# Editing a nanobody against an HD-GYP domain protein

A glutamine, its amide able to both give and accept hydrogen bonds, sits between an arginine and a tyrosine on a helix of the target, an HD-GYP domain-containing protein from Pseudomonadota. All structures and effects below were computed rather than measured, each effect by comparing predicted interfaces.

Target: MDGSGYPRRLGEQDLGIAERVMAIADIFEALTAADRPYKAPKTLSESVKILVGMARDGHIDGQLLELFLSSGVYRQYAERFLRAAQIDEVDVAYWLRQMRCPA

Starting nanobody: EVQLVESGGGLVQPGGSLRLSCAASGVTSSINTMGWFRQAPGKGREFVATHERSRYGGRTNYADSVKGRFTISRDNAGNSVYLQMNSLRAEDTAVYYCLFLSLGPGSPHGLSLYWGQGTQVTVSS

The predicted pose of the binder on its target:
Amino acid sequence: MDGSGYPRRLGEQDLGIAERVMAIADIFEALTAADRPYKAPKTLSESVKILVGMARDGHIDGQLLELFLSSGVYRQYAERFLRAAQIDEVDVAYWLRQMRCPA
Amino acid sequence: EVQLVESGGGLVQPGGSLRLSCAASGVTSSINTMGWFRQAPGKGREFVATHERSRYGGRTNYADSVKGRFTISRDNAGNSVYLQMNSLRAEDTAVYYCLFLSLGPGSPHGLSLYWGQGTQVTVSS
Repeated sequence: MDGSGYPRRLGEQDLGIAERVMAIADIFEALTAADRPYKAPKTLSESVKILVGMARDGHIDGQLLELFLSSGVYRQYAERFLRAAQIDEVDVAYWLRQMRCPA
Repeated sequence: EVQLVESGGGLVQPGGSLRLSCAASGVTSSINTMGWFRQAPGKGREFVATHERSRYGGRTNYADSVKGRFTISRDNAGNSVYLQMNSLRAEDTAVYYCLFLSLGPGSPHGLSLYWGQGTQVTVSS
């Protein structure tokens, strides 16, 4: 509480978390976008590998990337926005271990 | 705005069972994920289990630490999620939070995340 006596608003915390998840989604979209004619779009597994590398380097929130992967939201995104040829298998357990492994 | 109400937490002995429930209201999308994460005192958030709901059916995902002991399920309407927790161990002691994730129509940036107030699970002899 901030001294007001009012319970802490979960929506404001959710917005902060949502903004960090949106940053992950923005990078994921940039990696997989098929509307960039100068560059082949990444497959799902290639994109996950890059995101994990960024999380290990501290460029994105690793706990939220873990949630993005383990919740299945990355797959729901892929089913909506990626071409079928981009959608390959992702070993989530492997990548979660990579994020937790010391550099 | 999605609202989540958890219930079912409590004190249980090692080897015991609990069933957690979470009811979501304000849901406007049939494509969403509900599930659970947990946080023990002084530790970060740990993924537990999710149930994906999409046009291709539902998938479940489990953290390795709970696989084989915990089972996630959803009701027919898909707005309530349950976590059956069996063979409980001291290390399962935590506050368990229901989560709700969805993608909005028309935009990859329409991702929404909600989580509840949590329900305490204590596994102690």

Numbering is sequential along each chain, not by an antibody scheme. Each round was built on, and compared with, the current lead.

## Round 1: Asn32Leu + Thr50Leu + Arg55Lys

Predicted binding was weaker with Asn32Leu + Thr50Leu + Arg55Lys. Neither this CDR1 and CDR2 variant nor the starting design could be placed reliably on the target, so the comparison was uncertain and no contacts explained it. The starting design remained the current lead.

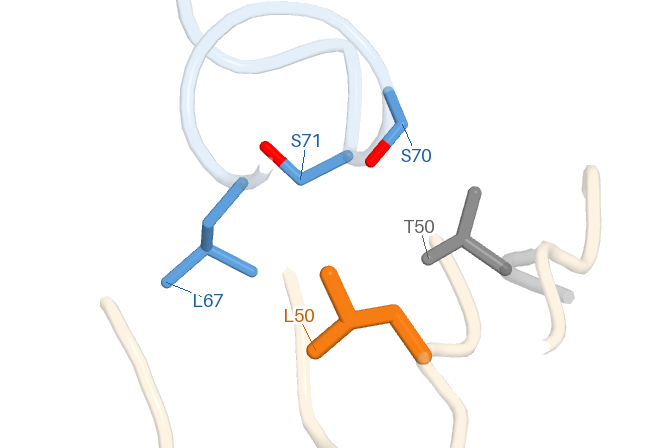
Thr50Leu near Leu67, Ser70 and Ser71, with the old side chain gray, the new one orange and target residues blue. Dashes in these pictures mark polar contacts in a single prediction; the discussion ignores those that don't recur across predictions.

## Round 2: Ser29Asp + Leu101Thr + Leu103Asn

Ser29Asp + Leu101Thr + Leu103Asn was predicted to bind more tightly and became the current lead. A credible pose emerged, with CDR3's Thr101 against target Val73 and Asn103 grazing target Arg80. Asp29 in CDR1 found no consistent partner. No single edit could be credited.

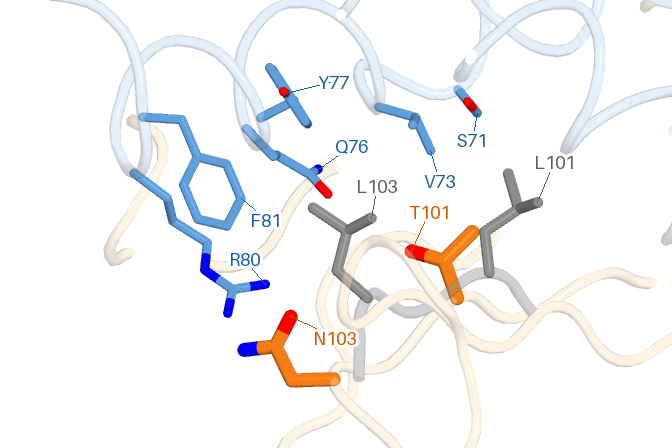
Leu103Asn + Leu101Thr near target Val73, Gln76, Tyr77 and Arg80.

## Round 3: Glu52Ile + Ser102Gln + Asn103Leu

Predicted affinity rose sharply with Glu52Ile + Ser102Gln + Asn103Leu, and all were kept. In CDR2, Glu52 had formed a salt bridge with target Arg75 and a hydrogen bond to Gln76; isoleucine instead lay against Gly72, Tyr74 and Arg75. The restored Leu103 nestled among target Met22, Gln76, Tyr77 and Arg80, its backbone hydrogen-bonding to Gln76 and Arg80. Gln102, previously an unengaged serine, only brushed Gln76.

The pose shifted, trading several framework and CDR2 contacts for others, including a salt bridge from binder Asp29 to target Arg80. Burying nonpolar surface plausibly helped, though the edits' shares were inseparable.

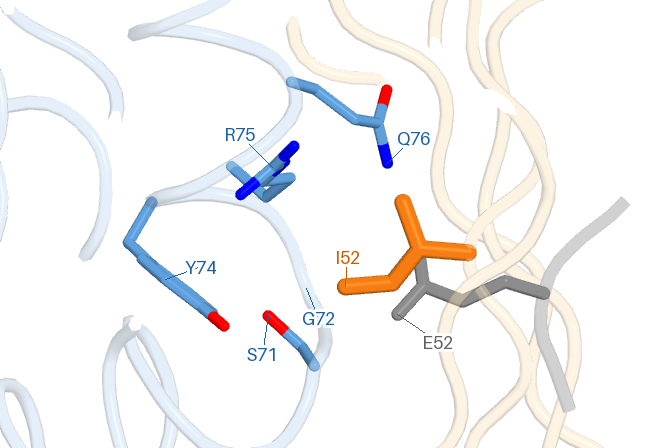
Glu52Ile near target Gly72, Tyr74, Arg75 and Gln76.

## Round 4: Leu113Trp

Leu113Trp was predicted to boost binding and was carried forward. This CDR3 leucine had only skimmed the target. Tryptophan settled against target Ile17, Ala18, Val21, Leu67 and Ser71, and gained a backbone-to-backbone hydrogen bond with Asp14. Its broad ring probably covered a largely hydrophobic patch that leucine was too small to fill.

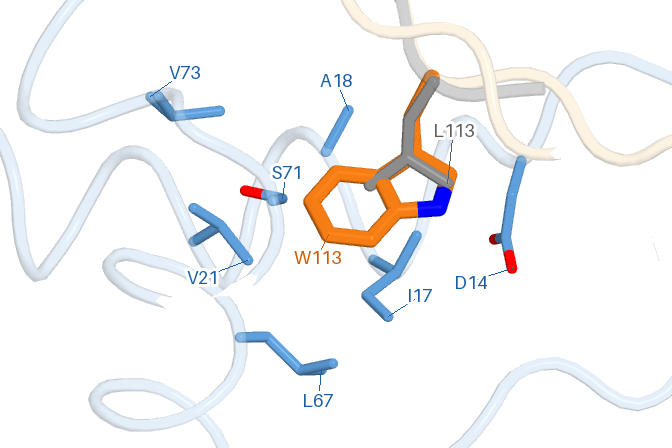
Leu113Trp among target Asp14, Ile17, Ala18, Val21, Leu67 and Ser71.

## Round 5: Ser54Gly

With Ser54Gly, predicted binding was stronger, and the edit joined the current lead. The CDR2 serine had hydrogen-bonded to target Glu79, which glycine scarcely reached, so the contacts did not explain the gain. Glycine's backbone freedom may have suited the loop.

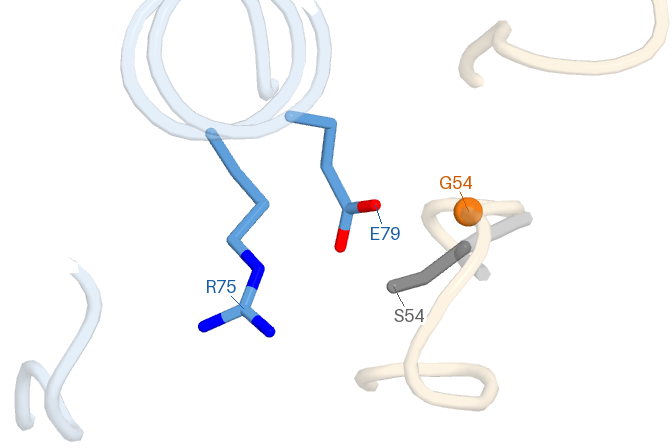
Ser54Gly near target Arg75 and Glu79.

## Round 6: Thr33Pro

Thr33Pro was predicted to diminish binding greatly and was dropped. Thr33 in CDR1 had hydrogen-bonded to target Gln76 and the backbone of Ser71. Proline, with neither a hydroxyl nor a backbone NH, merely rested against Gly72 and Gln76. The pose moved, and binder Ile31 left target Gln76 and Arg80. New contacts elsewhere apparently could not replace the polar anchor.

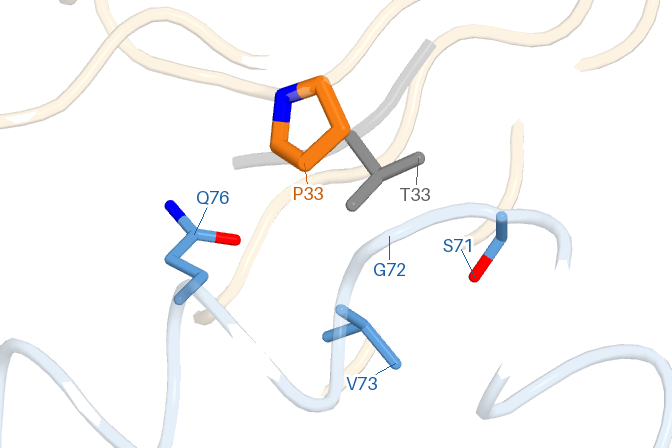
Thr33Pro near target Ser71, Gly72 and Gln76.

## Round 7: Tyr114His

Tyr114His left predicted affinity essentially unchanged and was not adopted. The CDR3 tyrosine had leaned on target Glu12 and Gln13, whereas histidine held no lasting contact. Also lost were the backbone hydrogen bonds from binder Trp113 and Trp115 to target Asp14 and Glu12, and binder Pro105's contact with target Arg80. These interactions therefore seemed to contribute little.

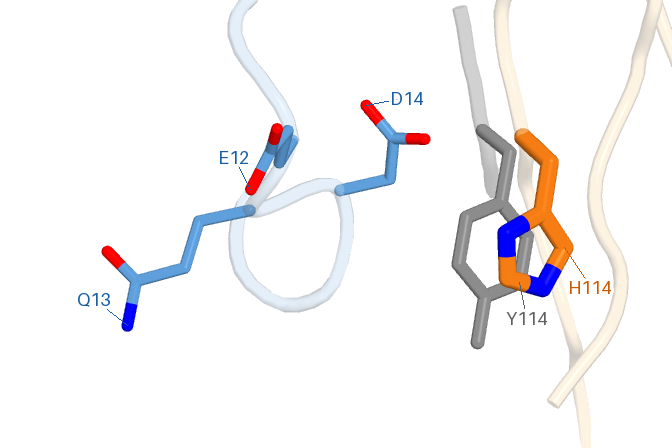
Tyr114His beside target Glu12, Gln13 and Asp14.

## Round 8: Thr101Gly

Predicted affinity fell steeply with Thr101Gly, so threonine stayed. Its side chain had hydrogen-bonded to target Gln76 and the Ser71 backbone; glycine kept only the bond from its own backbone to Gln76. Contacts changed elsewhere too, but the missing hydroxyl, perhaps with a floppier CDR3, was the likeliest cause.

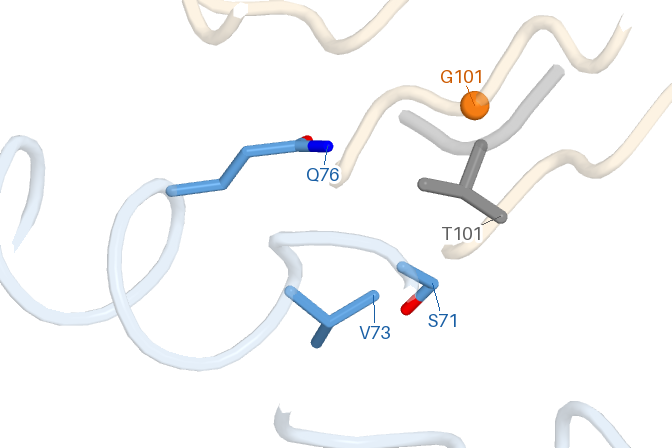
Thr101Gly near target Ser71, Val73 and Gln76.

## Round 9: Thr33His + Arg59Asp + Leu103Met

Thr33His + Arg59Asp + Leu103Met was predicted to bind far more weakly and was discarded. His33 touched target Gly72, Arg75 and Gln76 without threonine's hydrogen bonds. In CDR2, Arg59 had formed a salt bridge with target Glu89 while lying against the like-charged Arg75; aspartate engaged neither. Met103 lost target Met22 and the backbone bond to Gln76. Any of these could have contributed.

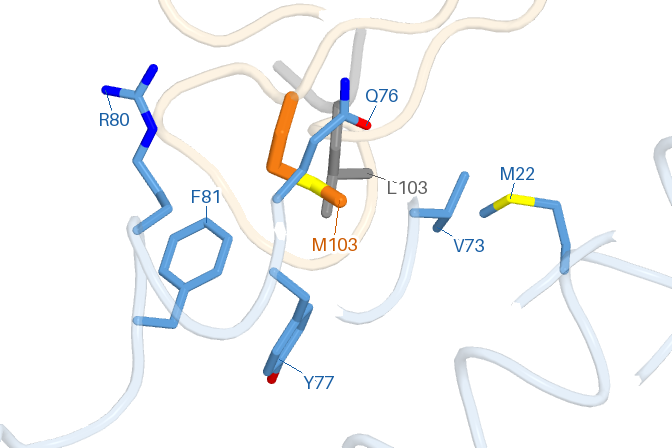
Leu103Met near target Met22, Gln76, Tyr77 and Arg80.

## Round 10: Tyr56Arg + Thr101Ile + Trp113Leu

For Tyr56Arg + Thr101Ile + Trp113Leu, predicted binding was much weaker, and the current lead stood. Tyr56 in CDR2 had lain against target Glu79 and Ile87, which arginine only grazed. Ile101 touched target Ser71 and Val73 but lacked threonine's side-chain hydrogen bonds. Leu113 reversed round 4, loosening contact with the hydrophobic patch, and probably accounted for part of the loss.

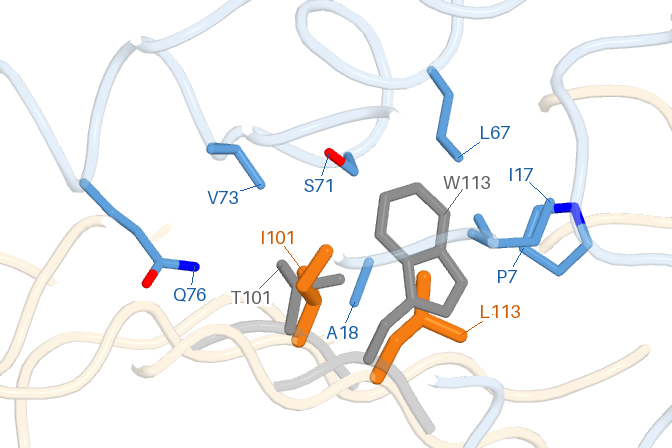
Trp113Leu + Thr101Ile near target Ile17, Leu67, Ser71, Val73 and Gln76.

## Round 11: Leu99Ala + Gln102Met + Pro105Val

Leu99Ala + Gln102Met + Pro105Val, all in CDR3, was predicted to diminish binding severely and was rejected. Leu99 had rested on target Ser71 and Pro105 on Arg80, while Gln102 was marginal. The variant had no trustworthy pose to show why. Losing leucine's bulk or proline's rigidity might have unsettled the loop.

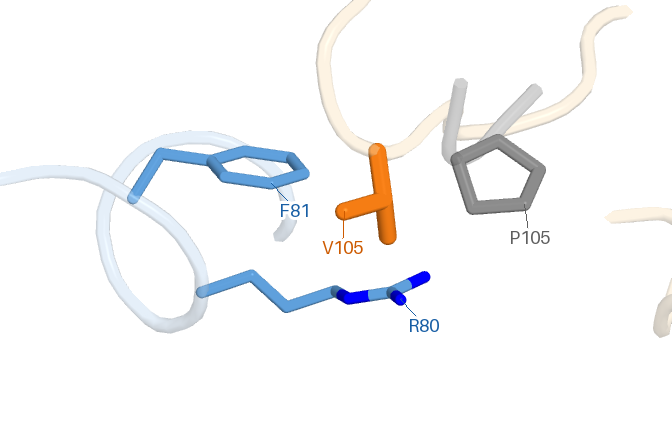
Pro105Val near target Arg80 and Phe81.

## Round 12: Leu103Gln + Gly104Thr + Ser112Tyr

Predicted affinity fell a long way with Leu103Gln + Gly104Thr + Ser112Tyr, and none was kept. Of leucine's partners, Gln103 retained only target Tyr77. Gly104 and Ser112 had been at the fringe of the interface, and their larger replacements found no stable contact. Binder Thr33 also lost its bond to the target's Ser71 backbone.

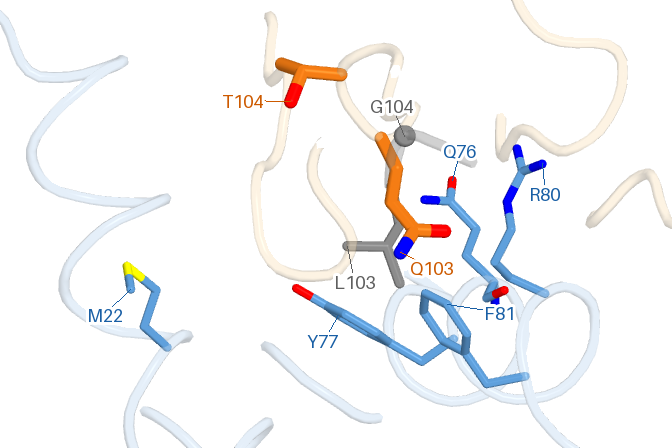
Leu103Gln + Gly104Thr near target Met22, Gln76, Tyr77 and Arg80.

## Round 13: Asn32His

Asn32His made no appreciable difference to predicted binding, so the current lead kept asparagine. Both residues only brushed target Gln76, suggesting that this CDR1 position bore little load.

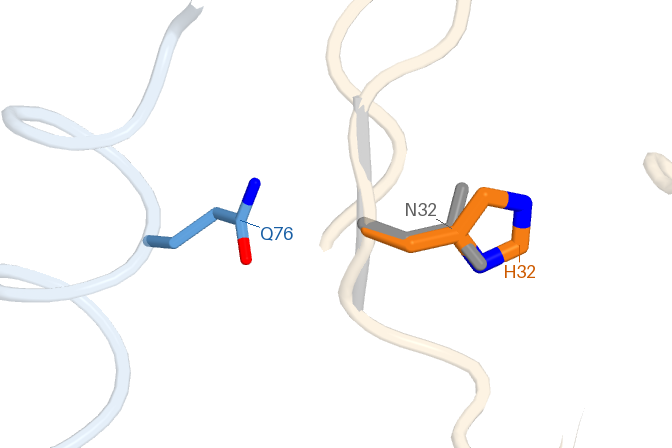
Asn32His beside target Gln76.

## Round 14: Leu103Gln

Leu103Gln alone was predicted to bind much more weakly and was set aside. The backbone hydrogen bonds to target Gln76 and Arg80 survived, as did contact with Tyr77, but packing against Met22 and Gln76 disappeared. Binder Thr50 also lost its bond to the target's Ser70 backbone. A polar amide seemed a poor substitute for leucine's branched hydrocarbon here, and could have explained much of round 12.

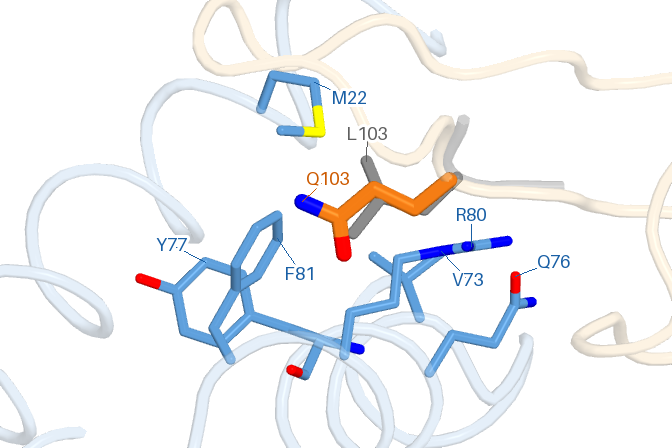
Leu103Gln among target Met22, Gln76, Tyr77 and Arg80.

## Round 15: Trp113Ser

Trp113Ser gave weaker predicted binding, and tryptophan was retained. Serine touched target Ile17 and hydrogen-bonded to its backbone, but gave up Val21, Leu67, Ser71 and the bond to Asp14, and the pose shifted. As with leucine, the smaller side chain probably left the patch underfilled.

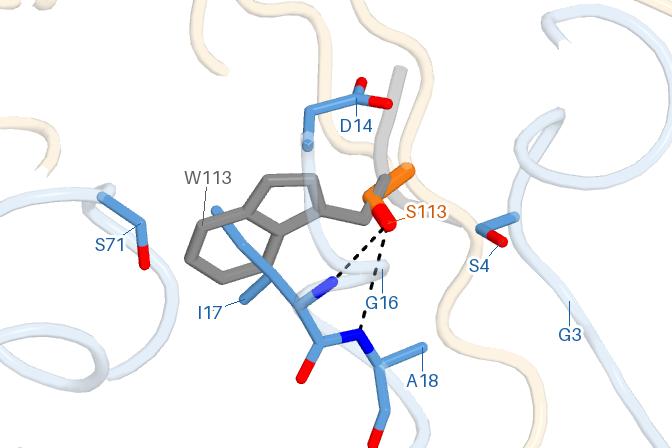
Trp113Ser near target Asp14, Ile17, Ala18 and Ser71.

## Round 16: Asp29Ile + Ile52Tyr + Ser112Thr

Predicted affinity dropped sharply with Asp29Ile + Ile52Tyr + Ser112Thr, leaving the current lead unchanged. Ile29 could not reproduce aspartate's salt bridge with target Arg80, and Tyr52 may have been too bulky for isoleucine's place against Gly72, Tyr74 and Arg75. Ser112 had hardly touched target Gln13. Without a dependable pose for the variant, these explanations remained conjecture.

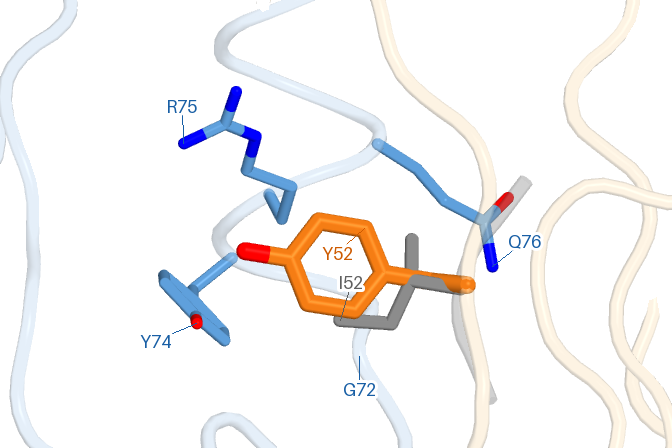
Ile52Tyr near target Gly72, Tyr74, Arg75 and Gln76, with the variant overlaid on the earlier design's pose.

## The final design and the target's preferences

The best design came from round 5 and carried Ser29Asp + Glu52Ile + Ser54Gly + Leu101Thr + Ser102Gln + Leu113Trp. It had a confidently modelled interface and was predicted to bind far more tightly than the start.

Final nanobody: EVQLVESGGGLVQPGGSLRLSCAASGVTDSINTMGWFRQAPGKGREFVATHIRGRYGGRTNYADSVKGRFTISRDNAGNSVYLQMNSLRAEDTAVYYCLFTQLGPGSPHGLSWYWGQGTQVTVSS

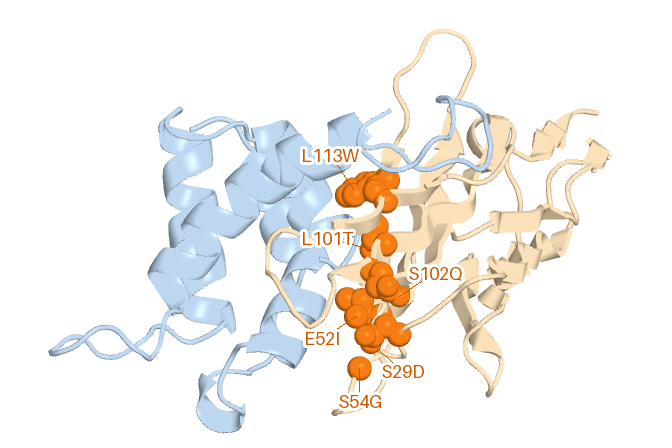
The whole final complex, with the target pale blue, the binder pale orange and side chains that differ from the start as orange spheres.

The predictions favored a polar center flanked by hydrophobic packing. Binder positions 33 and 101 suited threonines, whose small hydroxyl-bearing side chains reached target Gln76 and the Ser71 backbone. Position 103 suited leucine against target Met22 and Tyr77, and position 113 a large aromatic over Ile17, Val21 and Leu67. Glycine was preferred to serine at 54, while 32 and 114 tolerated histidine.

Support was less direct, coming only from combined edits, for binder Ile52 and Tyr56 as packing residues, and for Asp29 and Arg59 as salt-bridge partners of target Arg80 and Glu89. The models argued against removing either threonine's hydroxyl, placing a polar amide at 103, or shrinking the side chain at 113.